User: What chemical problem does a binder face on the DUF4364 family protein from Eubacteriales?

Target sequence: MKNSLQLAESKLIIMYMLHKINLPMSLSYIQEFALSYEYMDYFSLSNYLSELADSDYIIKNIEHNKTTYTISKKGYKTLSLFENLIPNSIKEKINEYVAINKNQIKKDLDIIANFTENNNEYTVKCAVYEDKKPLIELSLKVASKKYANTICDNWKKDASKYYLSFMKTLLNSDENKSH

Starting minibinder: MLEIIDEDDDSTVYRLIADDGTYILRKTADGRLFLYREGEEDDDRALAVLEPSVADSFLAGLKKDPDAALDAIFALQ

The two are predicted to dock like this:
Amino acid sequence: MKNSLQLAESKLIIMYMLHKINLPMSLSYIQEFALSYEYMDYFSLSNYLSELADSDYIIKNIEHNKTTYTISKKGYKTLSLFENLIPNSIKEKINEYVAINKNQIKKDLDIIANFTENNNEYTVKCAVYEDKKPLIELSLKVASKKYANTICDNWKKDASKYYLSFMKTLLNSDENKSH
Amino acid sequence: MLEIIDEDDDSTVYRLIADDGTYILRKTADGRLFLYREGEEDDDRALAVLEPSVADSFLAGLKKDPDAALDAIFALQ
């Protein structure tokens, strides 16, 4: 017999947030929300996400070496039955978080920057997608982890600047360089 | 299907027919909700015990979608 005397409010809160944001969310964004509002600690959040995924209430998505979570159809059905168990004050905070952060979360889903090591070489992969179509994809071999990290960090910070710079350079002919 | 099968001052007893079998629920006077497999209604055989704060919501959920609400009782603790 289980000794649980109540449904886990924290699991319902996670499902409600994923439903309201209506975008794949990375672990880091879910952590930012959960910790900023002090609803659960880091280890509890990781356990809840694993348990929810194992029970098919949420879906773990892996695209382009990025892990995100979405609510499943099963999770939405259960949320619709038990949403009233979430205090209205918490729902209001979730709705505010979504309103403030949704556009940035959407932008971050479109930006890829990571690297892998093979035989003392590092392969850096950087990309920008728009509506799941690539605007630019770049693969670079570099000799050090430090360079790989620097490139990834710079890409995440300002990928559109680099895209525009590549476009200007590639569209610029020798005829345009004359002075 | 959820139906009341017994009711007195101490408790209300429900029978639940679900896809995987029949369950008995007892809501006690203090508002707790006990879930049993049919024929195993001893307190030490309860499959779940729900606190008063959530018991009525689960009963309502069991009326709407018994299999989804049962799954939630076992999965979202």
């Amino acid at each position: 017999m289980k000794n649980s005397l109540q449904l886990a409010e924290s699991k319902l809160i996670i499902m409600y947030m994923l439903h309201k944001i209506n975008l794949p969310m990375s672990l880091s964004y879910i952590q930012e929300f959960a910790l900023s509002y002090e609803y659960m600690d880091y280890f509890s959040l990781s356990n809840y996400l694993s348990e929810l995924a194992d029970s098919d209430y949420i879906i773990k998505n892996i695209e382009h070496n990025k892990t995100t979570y979405t609510i499943s159809k099963k999770g939405y059905k259960t949320l619709s039955l038990f949403e009233n168990l979430i205090p209205n004050s918490i729902k209001e905070k979730i709705n505010e978080y979504v309103a403030i952060n949704k556009n940035q979360i959407k932008k971050d889903l479109d930006i890829i920057a990571n690297f892998t090591e093979n035989n003392n070489e590092y392969t850096v992969k950087c990309a920008v997608y728009e509506d799941k179509k690539p605007l630019i994809e770049l693969s670079l071999k570099v000799a050090s982890k430090k360079y790989a990290n620097t490139i990834c960090d710079n890409w995440k910070k300002d990928a559109s600047k680099y895209y525009l710079s590549f476009m200007k350079t590639l569209l610029n002919s020798d005829e345009n360089k004359s002075h | 299907m959820l139906e009341i099968i017994d009711e007195d001052d101490d408790s209300t007893v429900y029978r639940l027919i679900a896809d995987d079998g029949t369950y008995i629920l007892r809501k006690t006077a203090d508002g707790r909700l006990f879930l049993y497999r049919e024929g195993e209604e001893d307190d030490d055989r309860a499959l779940a015990v729900l606190e008063p704060s959530v018991a009525d919501s689960f009963l309502a959920g069991l009326k709407k979608d018994p299999d989804a609400a049962l799954d939630a009782i076992f999965a979202l603790q």

Advisor: It has to cover greasy, mostly helical surface while accommodating the polar groups alongside. The target presents L5, L7, L81, F82 and L85 together with K11, Y57, K74 and K77, and the binder meets them mainly with two helices. All structures and binding effects described here are computed, and none is measured.

User: What does G61Y+L76I do to the binder?

Advisor: The pair is predicted to weaken binding. In the first helix, G61 only grazes target L81 and F82, whereas tyrosine lies against L81 and hydrogen-bonds to K77. In the second, residue 76 trades target L7, K11, M15, Y57 and a backbone hydrogen bond with A8 for L12 and F82. The binder shifts, and either substitution could be responsible. The start remains the working design.

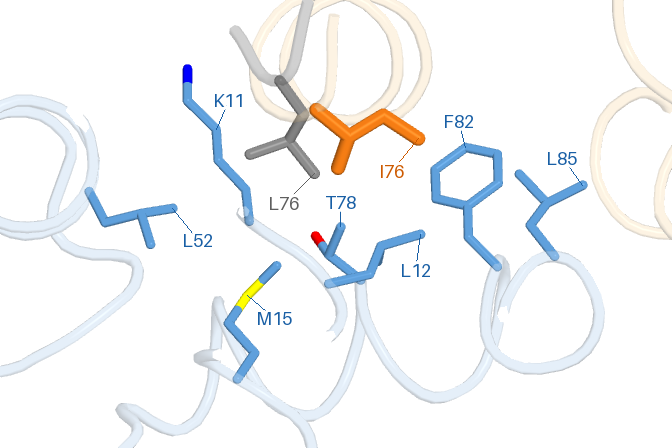
L76I near target L12 and F82, with the old side chain gray, the new orange and target residues blue. The close-ups each come from a single predicted structure, whose polar contacts are dashed; the text follows the consensus of the predictions, so the two can differ.

User: And D43G, in a loop?

Advisor: This step is predicted to strengthen binding and gives the new working design. D43 brushes target M1, while glycine makes no lasting contact. Elsewhere, binder S53 and V54 gain target L5, and L76 loses L7 and M15. The contacts offer no clear explanation.

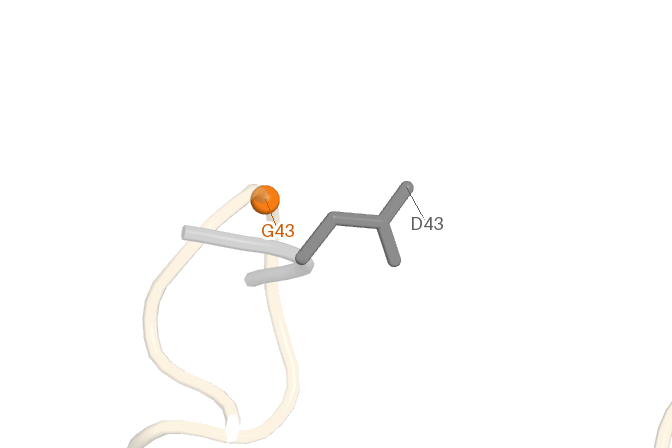
D43G, with the old binder overlaid on the new pose and no target residue close enough to draw.

User: What about E51A+V54I?

Advisor: Predicted binding is about the same, so neither is kept. Loop residue 51 lets go of target S4. So does residue 54 in the first helix, but isoleucine retains the hydrophobic contacts with L5 and L85, which may matter more.

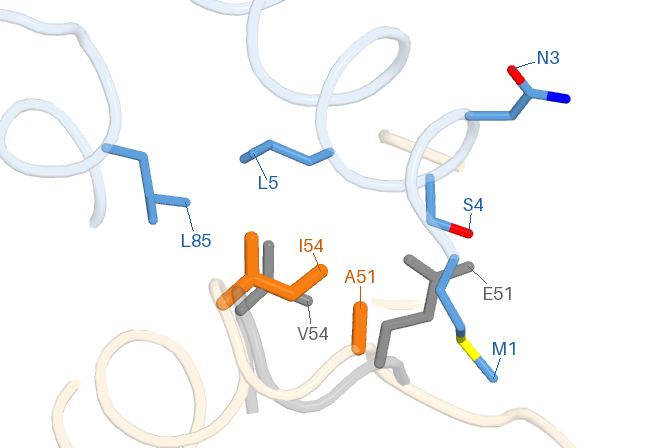
E51A+V54I near target S4, L5 and L85.

User: How does E51D+L76F fare?

Advisor: It makes little predicted difference, and the working design stands. Aspartate still touches target S4. Phenylalanine keeps A8, K11 and L12 and adds M15 and T78, but loses Y57 and the backbone bond with A8, so gains and losses may cancel.

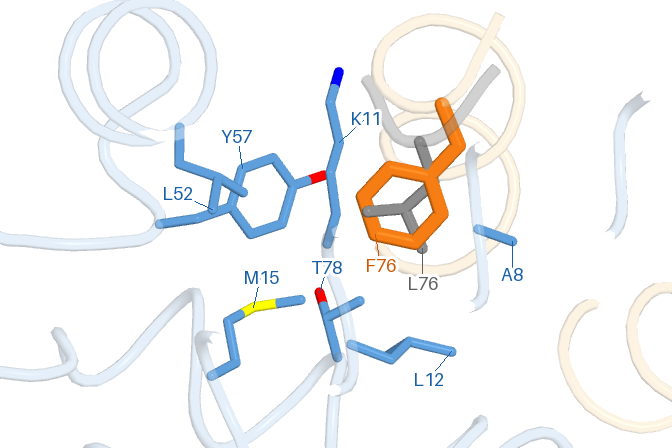
L76F among target A8, K11, L12, M15 and T78.

User: And V54M+A68I?

Advisor: Together they are predicted to strengthen binding, and both join the working design. Methionine covers target S4, L5 and L85, as valine does. In the second helix, A68 touches only target K77, while isoleucine also reaches T78 and L81. That extra burial is a plausible cause, though the step does not separate the substitutions.

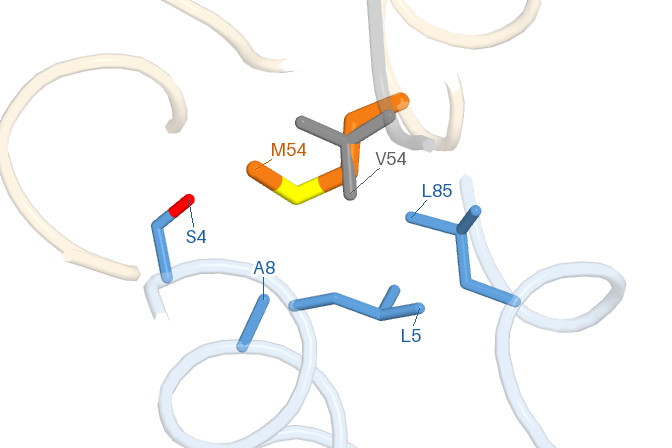
V54M beside target S4, L5 and L85.

User: What happens with G61K?

Advisor: It is predicted to weaken binding greatly and is dropped. No reliable bound arrangement emerges, so lysine's contacts are unknown. A long, charged side chain probably fits poorly where glycine skims the target's hydrophobic L81 and F82.

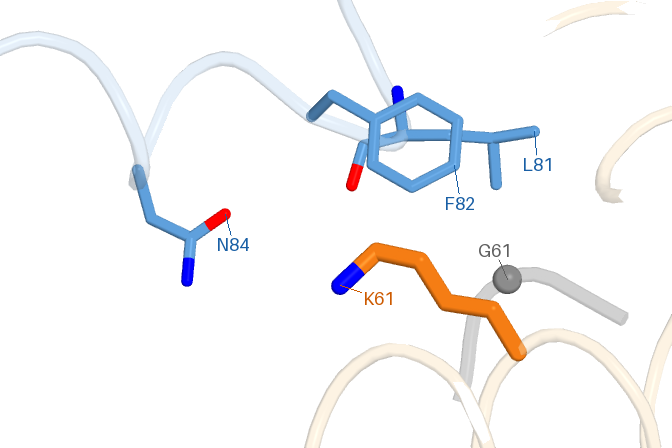
G61K near target L81, F82 and N84.

User: What of M54G+A75I?

Advisor: This pair is predicted to weaken binding sharply, and is not kept. Glycine gives up methionine's packing against target S4, L5 and L85. In the second helix, isoleucine preserves A75's backbone bond to target K11 and contact with Y57, adding S55. Uncovered leucines and a less stable helix could explain the loss, but isoleucine may contribute.

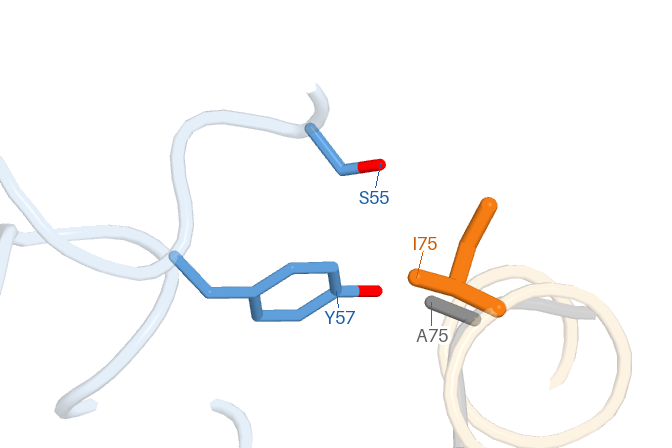
A75I beside target S55 and Y57.

User: And S53E+A75G?

Advisor: Predicted binding holds roughly steady, leaving the working design unchanged. At first-helix position 53, glutamate rests on target L5, which serine hardly reaches. G75 loses target Y57 but keeps the bond to K11, which needs no side chain.

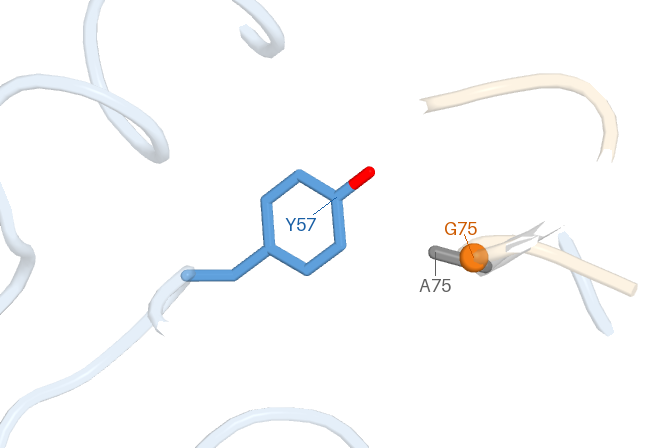
A75G next to target Y57.

User: What does G61A do?

Advisor: It is predicted to weaken binding, so glycine stays. The methyl group turns a glancing contact with target L81 and F82 into direct packing, without benefit. Taken with the tyrosine and lysine results, this suggests that the helix needs to lie too close here for a side chain.

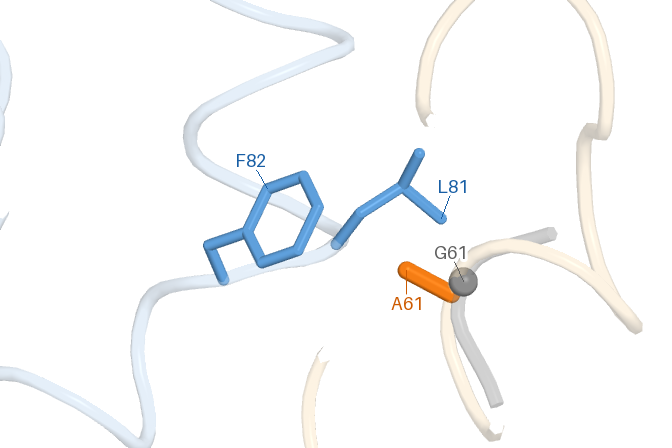
G61A facing target L81 and F82.

User: How about I68T?

Advisor: Binding is predicted to stay much the same, and isoleucine is retained. Threonine, also branched near the backbone, meets the same target K77, T78 and L81, although binder D71 loses its packing against K74. Shape may count for more here than a purely hydrocarbon side chain.

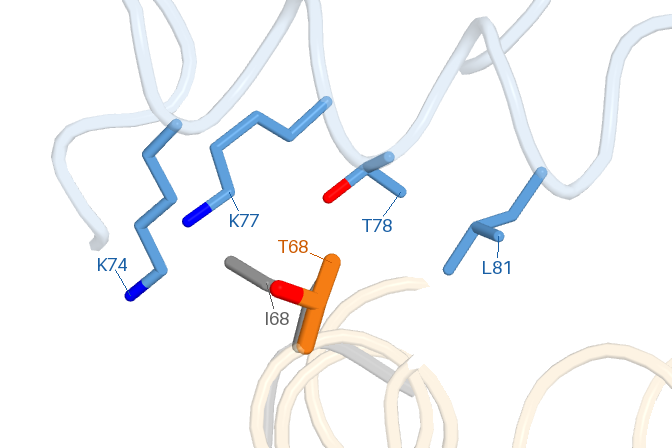
I68T beside target K77, T78 and L81.

User: And L76Y?

Advisor: This substitution is predicted to weaken binding severely and is set aside. Tyrosine keeps target A8 and K11 but loses L12 and the backbone bond with A8. Since phenylalanine is tolerated in an earlier design, the hydroxyl's added length or polarity may be the difficulty.

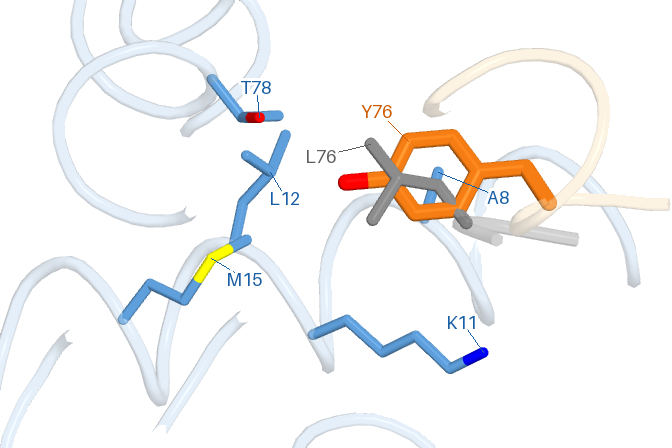
L76Y near target A8, K11 and L12.

User: What comes of E51D+I68P?

Advisor: The combination is predicted to weaken binding, so it goes no further. Residue 51 stays at the fringe, near target S4. Proline holds target K77 and L81 but loses T78, and it can strain a helix. It is the likelier cause, given that E51D appears in an earlier neutral pair.

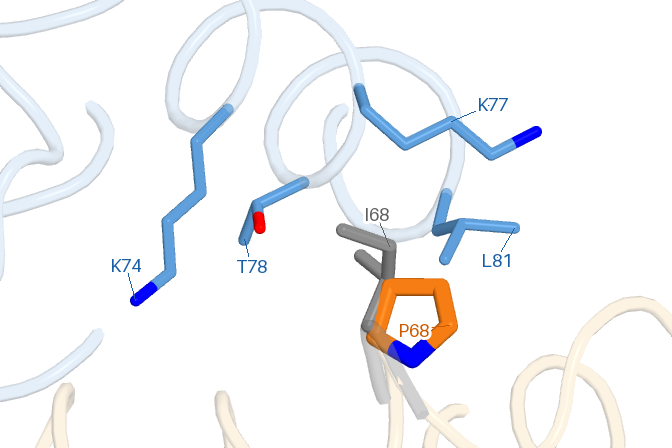
I68P near target K77, T78 and L81.

User: What about A69Y+A75W?

Advisor: These are predicted to weaken binding greatly, and both alanines remain. In the second helix, A69 sits against target F82 and A75 against Y57. With the rings, no dependable binding pose is found. Crowding at either position is a reasonable guess.

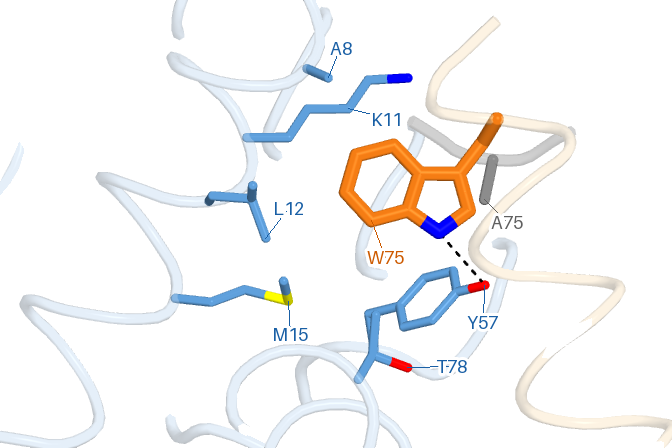
A75W near target K11, M15 and Y57.

User: And S53A+A72F?

Advisor: This step is predicted to strengthen binding, and both substitutions enter the working design. Residue 53 remains marginal. In the second helix, A72 touches only target F82, whereas phenylalanine nestles among A8, L12, M15, Y57, T78 and F82, with a backbone hydrogen bond to Y57. Binder L76 gains L7 but loses K11, L12 and its backbone bond with A8. Filling this largely hydrophobic pocket probably explains the gain, though A72F is not tested alone.

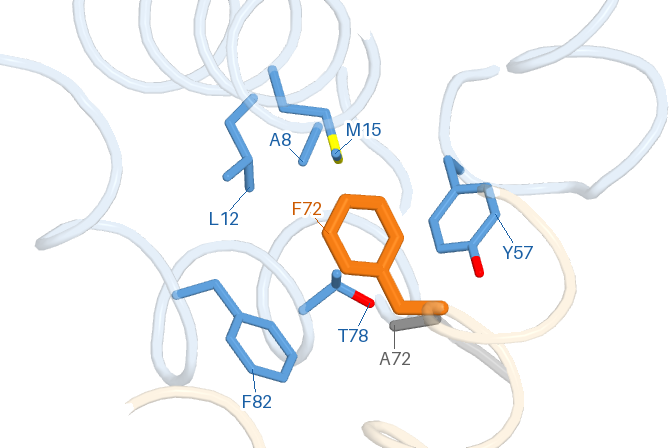
A72F among target A8, L12, M15, Y57, T78 and F82.

User: What does F58L+A69L do?

Advisor: It is predicted to weaken binding drastically and is discarded. F58, in the first helix, covers target F82 and L85, and A69 also meets F82. No trustworthy pose remains with the leucines. Losing the ring, crowding position 69, or both could spoil the fit around F82.

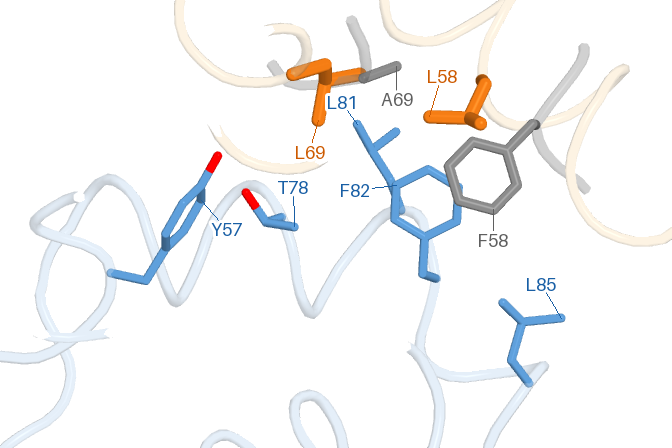
F58L+A69L near target L81, F82 and L85.

User: And M54V?

Advisor: Predicted binding is essentially unchanged, so methionine stays. Valine keeps target L5 and exchanges S4 for L85, while binder E51 gains hydrogen bonds to S4. This hints that A68I drives the earlier paired gain, though the surrounding design now differs.

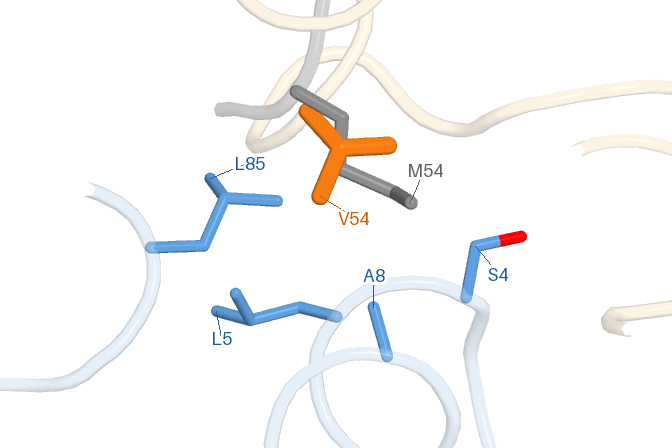
M54V beside target S4, L5 and L85.

User: Which design is best overall?

Advisor: The one carrying D43G+S53A+V54M+A68I+A72F, which is predicted to bind far more strongly than the start, with a confidently modelled interface.

Final sequence: MLEIIDEDDDSTVYRLIADDGTYILRKTADGRLFLYREGEEDGDRALAVLEPAMADSFLAGLKKDPDIALDFIFALQ

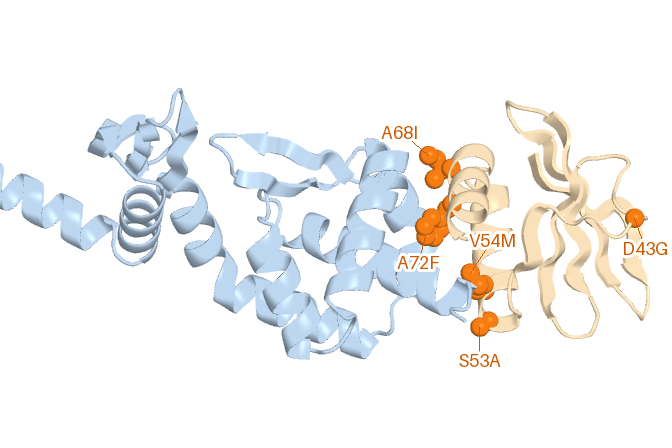
The final complex, with the target pale blue, the binder pale orange and the changed side chains as orange spheres.

User: What does this target want from a binder?

Advisor: The predictions favor hydrophobic packing matched to the space available. Binder F72 fills the pocket between target L12, M15, Y57 and F82, and F58 covers F82 and L85. Position 68 suits a branched side chain, isoleucine or threonine, against target K77, T78 and L81. Position 54 takes methionine, valine or isoleucine against target L5, and 76 suits leucine near A8. Around this core, binder S57 hydrogen-bonds to target N84, D71 forms a salt bridge with K74, and A75's backbone bonds to K11. Positions 51 and 53 are permissive, and loop position 43 favors glycine over aspartate.

The predictions also favor keeping glycine at 61 and avoiding tyrosine at 76. Less certainly, because the evidence comes from paired substitutions, they argue against glycine at 54, leucine at 58, proline at 68 and bulky side chains at 69 or 75.